The target was a PD(D/E)XK endonuclease domain-containing protein, or possibly one domain of it: MLKSQLFIQLVFFYIMGMNHNQKGCYAEYHFASTVIALGYNVSMPLLSASYYDCILEKDGKLFKIQIKYLGKDRTQRKNSIQITLRRTGLPSYEKKYVDYFALWDERNNGFFIIPNLGQTSLKLNPNGKYKENFNNFALIS

The starting design was a 69-residue minibinder: SEEEKEEIIRLVVEILKEKNEAMNKRFREAIREARRTGDKELAAQAFDELAEFQMQMVEIAKKILELLS

The site was a largely helical surface, running from the target's hydrophobic F7, V11 and I15, past Y26 and Y29, to I36 and the loop at G39. The binder laid its second helix along it, while its first helix touched the F7 end. All structures were computed, and every verdict on binding is a prediction from the modeled interface, not a measurement.

## Design 1: F47L, A61E

The binder's F47 sat against target Y29, A32, S33, I36 and M44, while A61 grazed target I15, M18 and N19. Together, the edits were predicted to be very harmful, and the model could not place the binder reliably. Leucine may have underfilled the ring's site, or glutamate may have put charge too near hydrophobic side chains.

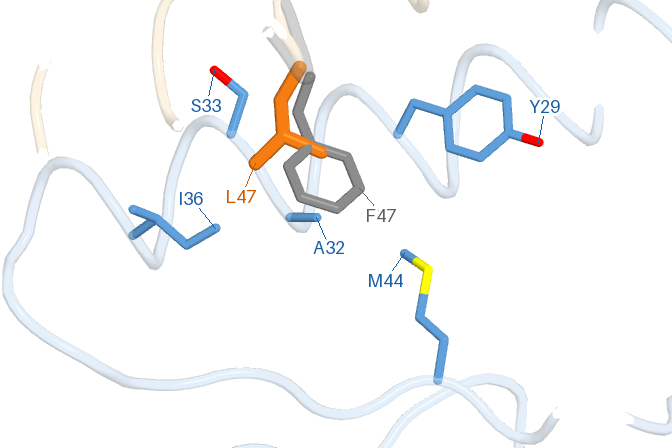
F47L overlaid on the earlier pose near target Y29, I36 and M44, with the old side chain gray, the new orange and the target blue. Each close-up shows one of several predicted models, with close polar atoms joined by dashes; the text goes by what most predictions agree on, which may be fewer bonds.

## Design 2: Q54I, I64M

Binder Q54 lay among target Q22, C25, Y26 and Y29, and binder I64 touched target I15. This design ranked far below the start. With no trustworthy pose, the contacts could not explain why.

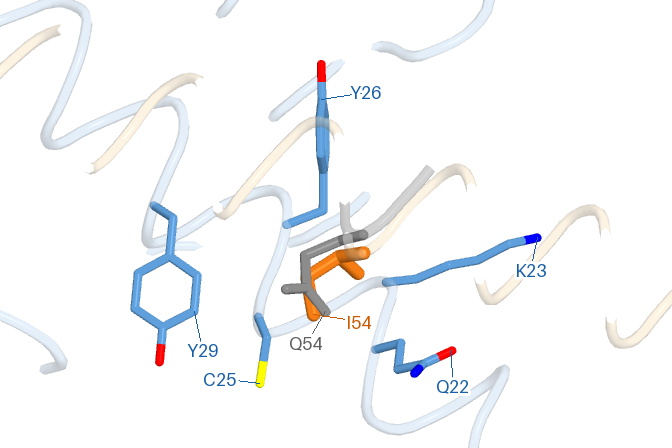
Q54I with target Q22, C25, Y26 and Y29.

## Design 3: F47W

This edit alone enlarged the ring lying between target Y29 and I36. The result was a poorer predicted binder, again without a settled pose. The indole was probably too broad for the space.

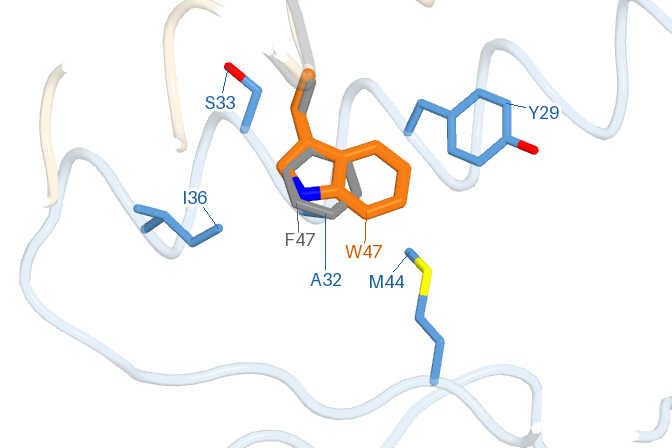
F47W overlaid on the earlier pose, with target Y29, I36 and M44.

## Design 4: D48K

Binder D48 only brushed target H30 and S33. The edit was predicted to be helpful, and this design became the running best. Lysine merely grazed S33, so no new contact accounted for the gain.

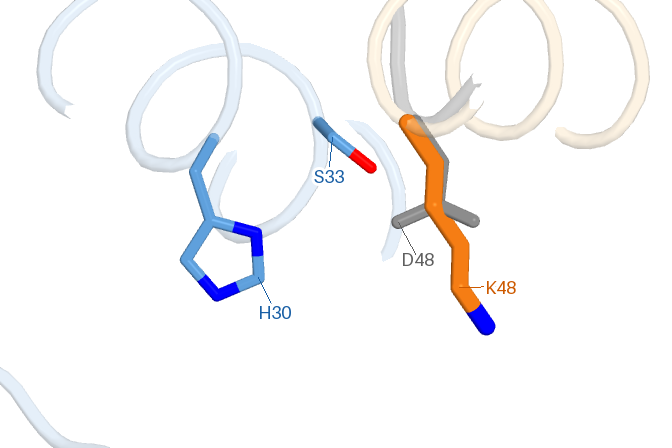
D48K with target H30 and S33.

## Design 5: K48F, A61N

Binder K48 had little hold on target S33, and A61 just reached target I15 and M18. Predicted to bind more tightly, this design took over as the running best. F48 rested on target H30, while N61 met target I15 and hydrogen-bonded to N19 and Q22. Both marginal positions now made real contacts, and either could have supplied the gain.

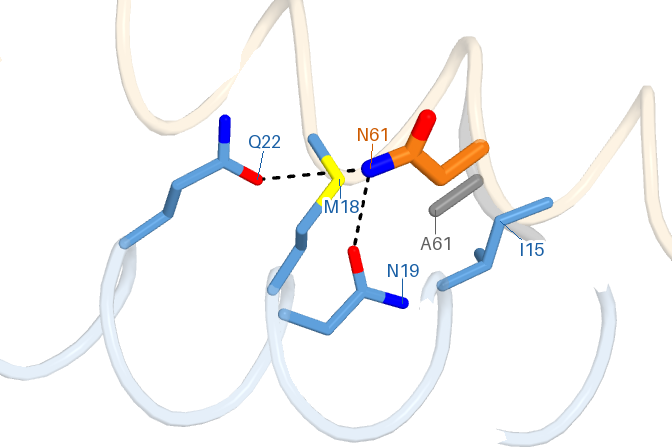
A61N with target I15, N19 and Q22.

## Design 6: E6F, A44M, E52R

Binder E6 touched target F7 and hydrogen-bonded to S4, and E52 skimmed target Y26. Binder A44 nestled against target S33, I36 and A37, its backbone bonded to S33. The design ranked much lower than the running best.

F6 lost the hydrogen bond, and R52 made no lasting contact. The new methionine kept alanine's neighbors, but the binder's K40 lost its bond to target G39, and its F48 left H30. Bulk at position 44 may have pushed the helix away.

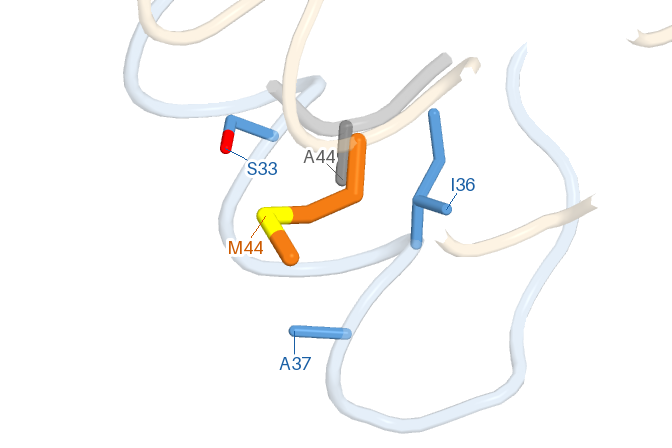
A44M with target S33, I36 and A37.

## Design 7: A44V, I64K

Here binder A44, close against target S33, I36 and A37, changed along with I64, the neighbor of target I15. By the model, this design was less likely to bind. V44 kept the backbone bond but no longer packed against S33, and binder K40 again let go of G39. K64 still reached I15. Crowding at 44 was one plausible cause, and charge beside a hydrophobic residue another.

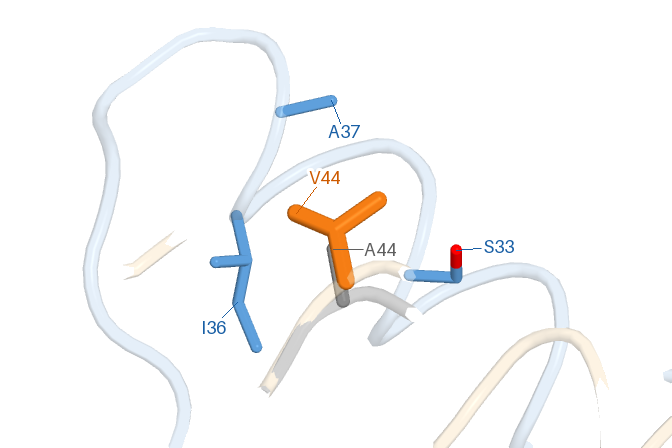
A44V with target S33, I36 and A37.

## Design 8: E2M, R10S, K40R

Binder E2 grazed target S4 and I8, R10 leaned on target F7, and K40 hydrogen-bonded to target N41 and the G39 backbone. The combination was a better predicted binder and became the running best.

M2 settled against target I8, while S10 had no stable partner. R40 kept the N41 bond, lay against G39 and bonded to the backbone of target I36 and Y40. Arginine's spread of hydrogen-bond donors suits exposed carbonyls at a helix end, though the methionine may also have helped.

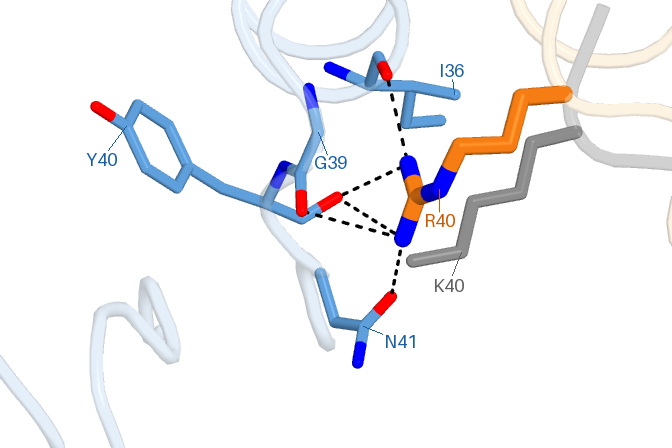
K40R with target I36, G39, Y40 and N41.

## Design 9: A43L, A44L, F48L

Binder A43 lightly touched target I36, A44 fitted against target S33, I36 and A37, and F48 covered target H30. Predicted binding was far weaker, and no dependable pose emerged. Leucines in place of the alanines may have left too little room for the helices to meet.

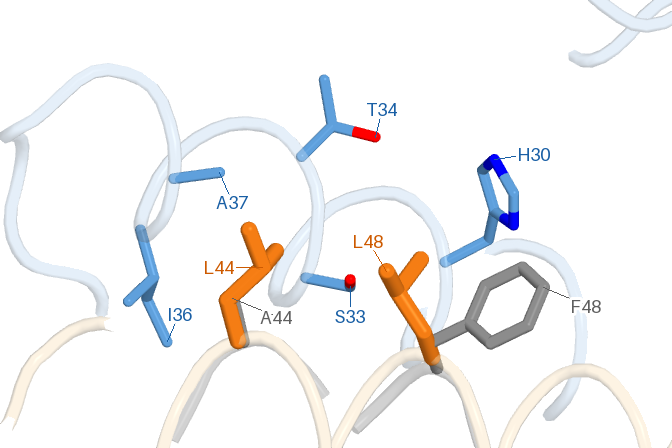
A44L and F48L overlaid on the earlier pose, with target H30, S33, I36 and A37.

## Design 10: E6D, R40K, L50M, L68F

In the running best, E6 touched target F7, R40 gripped the target's I36 to N41 stretch, L50 met target Y29, and L68 met target I8 and V11. The variant ranked lower.

D6 reached F7 and I8, and M50 stayed on Y29. F68 shifted to target F12, and binder I64 lost I15. K40 bonded to G39 and N41 but lacked arginine's bonds to I36 and Y40, so the cost could have come from either end of the helix.

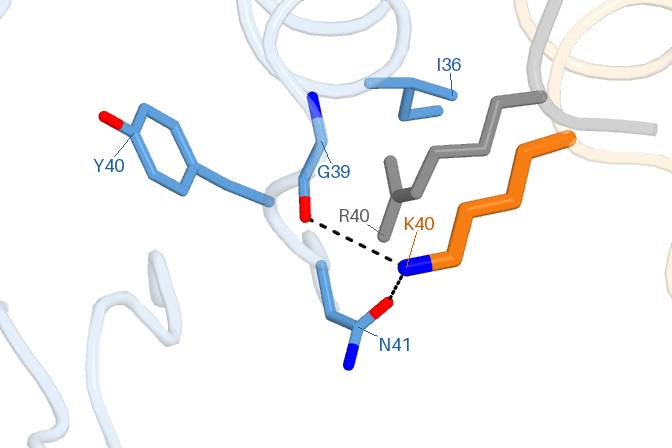
R40K with target I36, G39, Y40 and N41.

## Design 11: Q54M, V58F

Binder Q54 contacted target Q22, C25, Y26 and Y29, while V58 sat by target N19 and K23. The pair was predicted to be harmful. M54 lost Q22, although F58 picked it up through packing and a backbone hydrogen bond, and binder I9 gained target F7. The contacts gave no clear cause, but hydrophobic side chains may suit this fairly polar patch poorly.

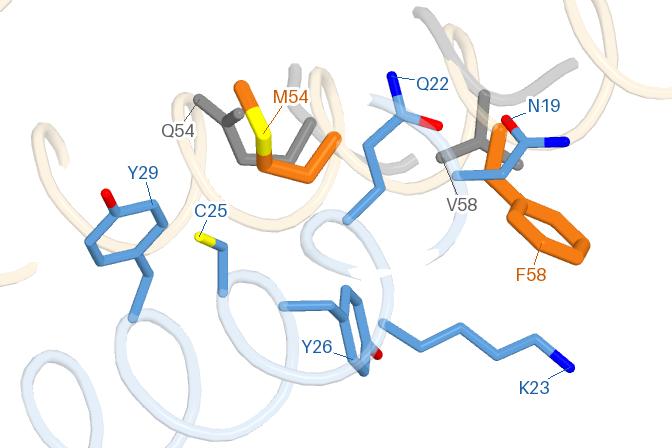
Q54M and V58F with target N19, Q22, K23 and Y26.

## Design 12: R40L, Q54N, K62L, L65F

Binder R40 bonded to target I36, Y40 and N41, and Q54 lay between target Q22 and Y29. K62 brushed target N19, and L65 rested on target F12 and I15. This was a far poorer predicted binder, with its placement uncertain. Leucine cannot make arginine's side-chain hydrogen bonds, a likely cost, though no edit could be singled out.

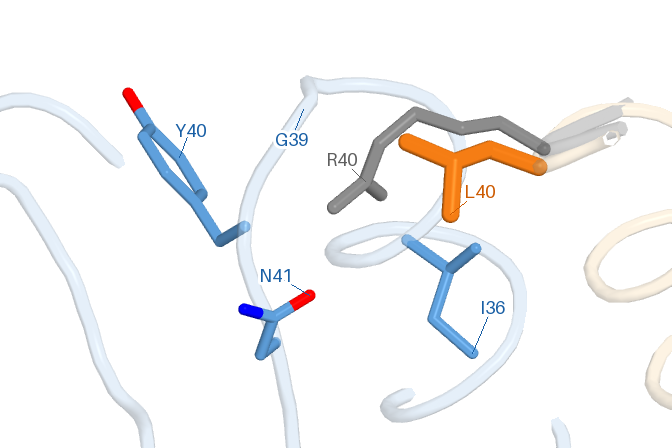
R40L overlaid on the earlier pose, with target I36, G39, Y40 and N41.

## Design 13: F47Y

A hydroxyl was added to the binder ring that touched target Y29, A32, S33, I36 and M44. The edit was predicted to be harmless, ranking about level, and the running best stayed unchanged. Y47 kept all those neighbors except M44. Set beside the leucine and tryptophan designs, this suggested that the site favored a single six-membered aromatic ring.

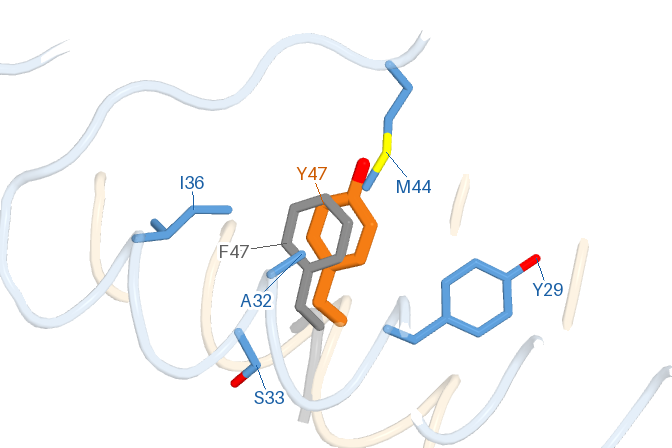
F47Y with target Y29, I36 and M44.

## Design 14: R40K, A44M

These edits revisited binder R40, bonded to the target's loop region, and A44, tucked against target S33, I36 and A37. The design was much less likely to bind, by the model.

K40 held only N41. Methionine kept alanine's contacts, but binder F48 again came off H30. At the far end, binder L65 gained target M16 and L68 gained target F12, as though the helix had tilted away from the bulkier residue.

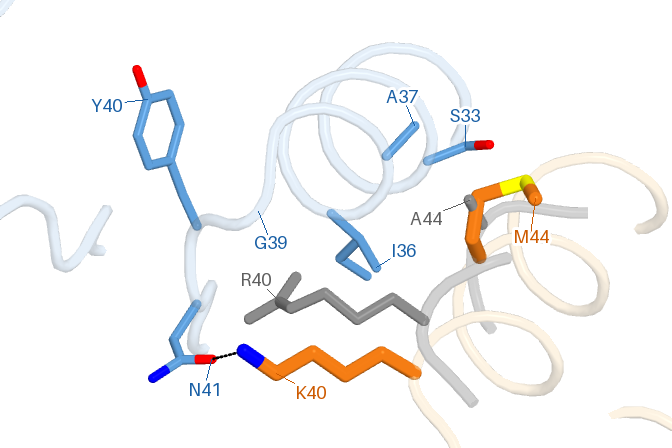
A44M and R40K with target S33, I36, G39 and N41.

## Design 15: R40Y, F48I

Binder R40 donated hydrogen bonds to target I36, Y40 and N41, and F48 lay against target H30. The ranking fell steeply, and the model found no convincing pose. Tyrosine probably could not reproduce arginine's bonding, though the branched isoleucine may also have fitted badly.

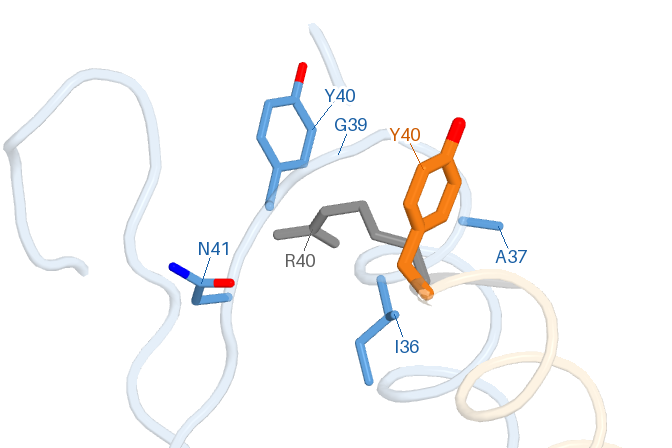
R40Y overlaid on the earlier pose, with target I36, G39, Y40 and N41.

## Design 16: E6L, F48E, Q54H, K62E

Binder E6 touched target F7, F48 touched target H30, Q54 sat among target Q22, C25, Y26 and Y29, and K62 grazed target N19. The design was predicted to bind more tightly and became the running best.

L6 gave F7 a hydrophobic partner, E48 hydrogen-bonded to H30, and E62 remained peripheral. H54 kept glutamine's packing and added a hydrogen bond to Q22. Binder M57 also gained Q22, while N61 lost its bond there and L68 left I8. The new polar pairings plausibly helped, but neither was tested alone.

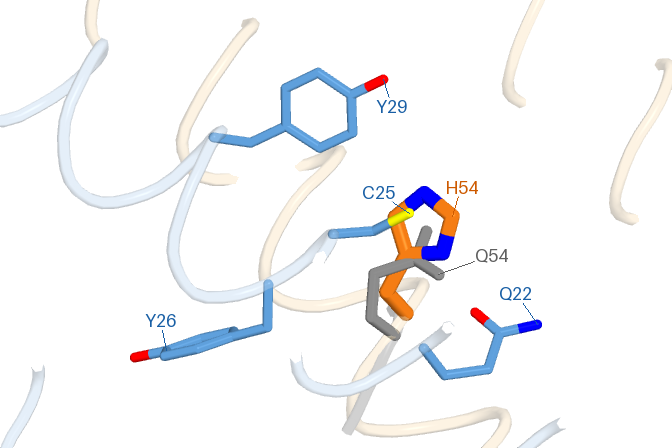
Q54H with target Q22, C25, Y26 and Y29.

## The final design

Design 16 was the overall best, ranking far above the start with a confidently predicted interface. It carried E2M, E6L, R10S, K40R, D48E, Q54H, A61N and K62E: SMEEKLEIISLVVEILKEKNEAMNKRFREAIREARRTGDRELAAQAFEELAEFHMQMVEINEKILELLS

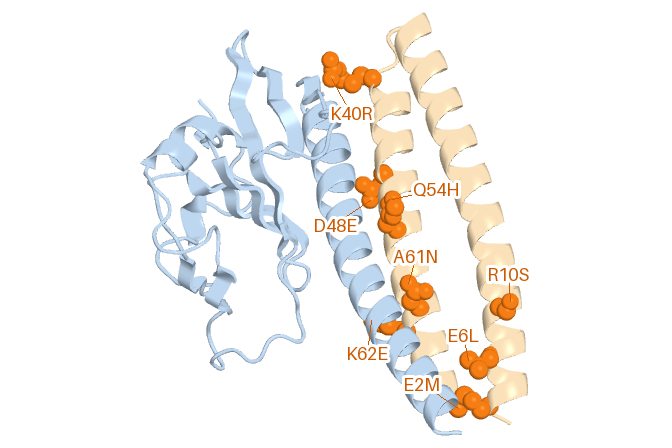
The final complex, with the target pale blue, the binder pale orange and side chains that differ from the start as orange spheres.

The predictions favored a long helix with phenylalanine or tyrosine at binder position 47, between target Y29 and I36. They favored alanine at 44, against target S33 and A37, and arginine at 40, bonding to the target's backbone and N41. In the middle, the best design used polar residues: E48 for target H30, H54 for Q22 and N61 for N19. Position 48 also accepted lysine and phenylalanine. Hydrophobic side chains covered the rest, with binder L50, A51 and M55 against target Y26 and Y29, I64 and L65 against I15, and M2 and L6 against I8 and F7.

The model argued against tryptophan at 47. It also disfavored designs with leucine at 47, anything larger than alanine at 44, a replacement for arginine at 40, or isoleucine, methionine or asparagine at 54, though those edits always came with others.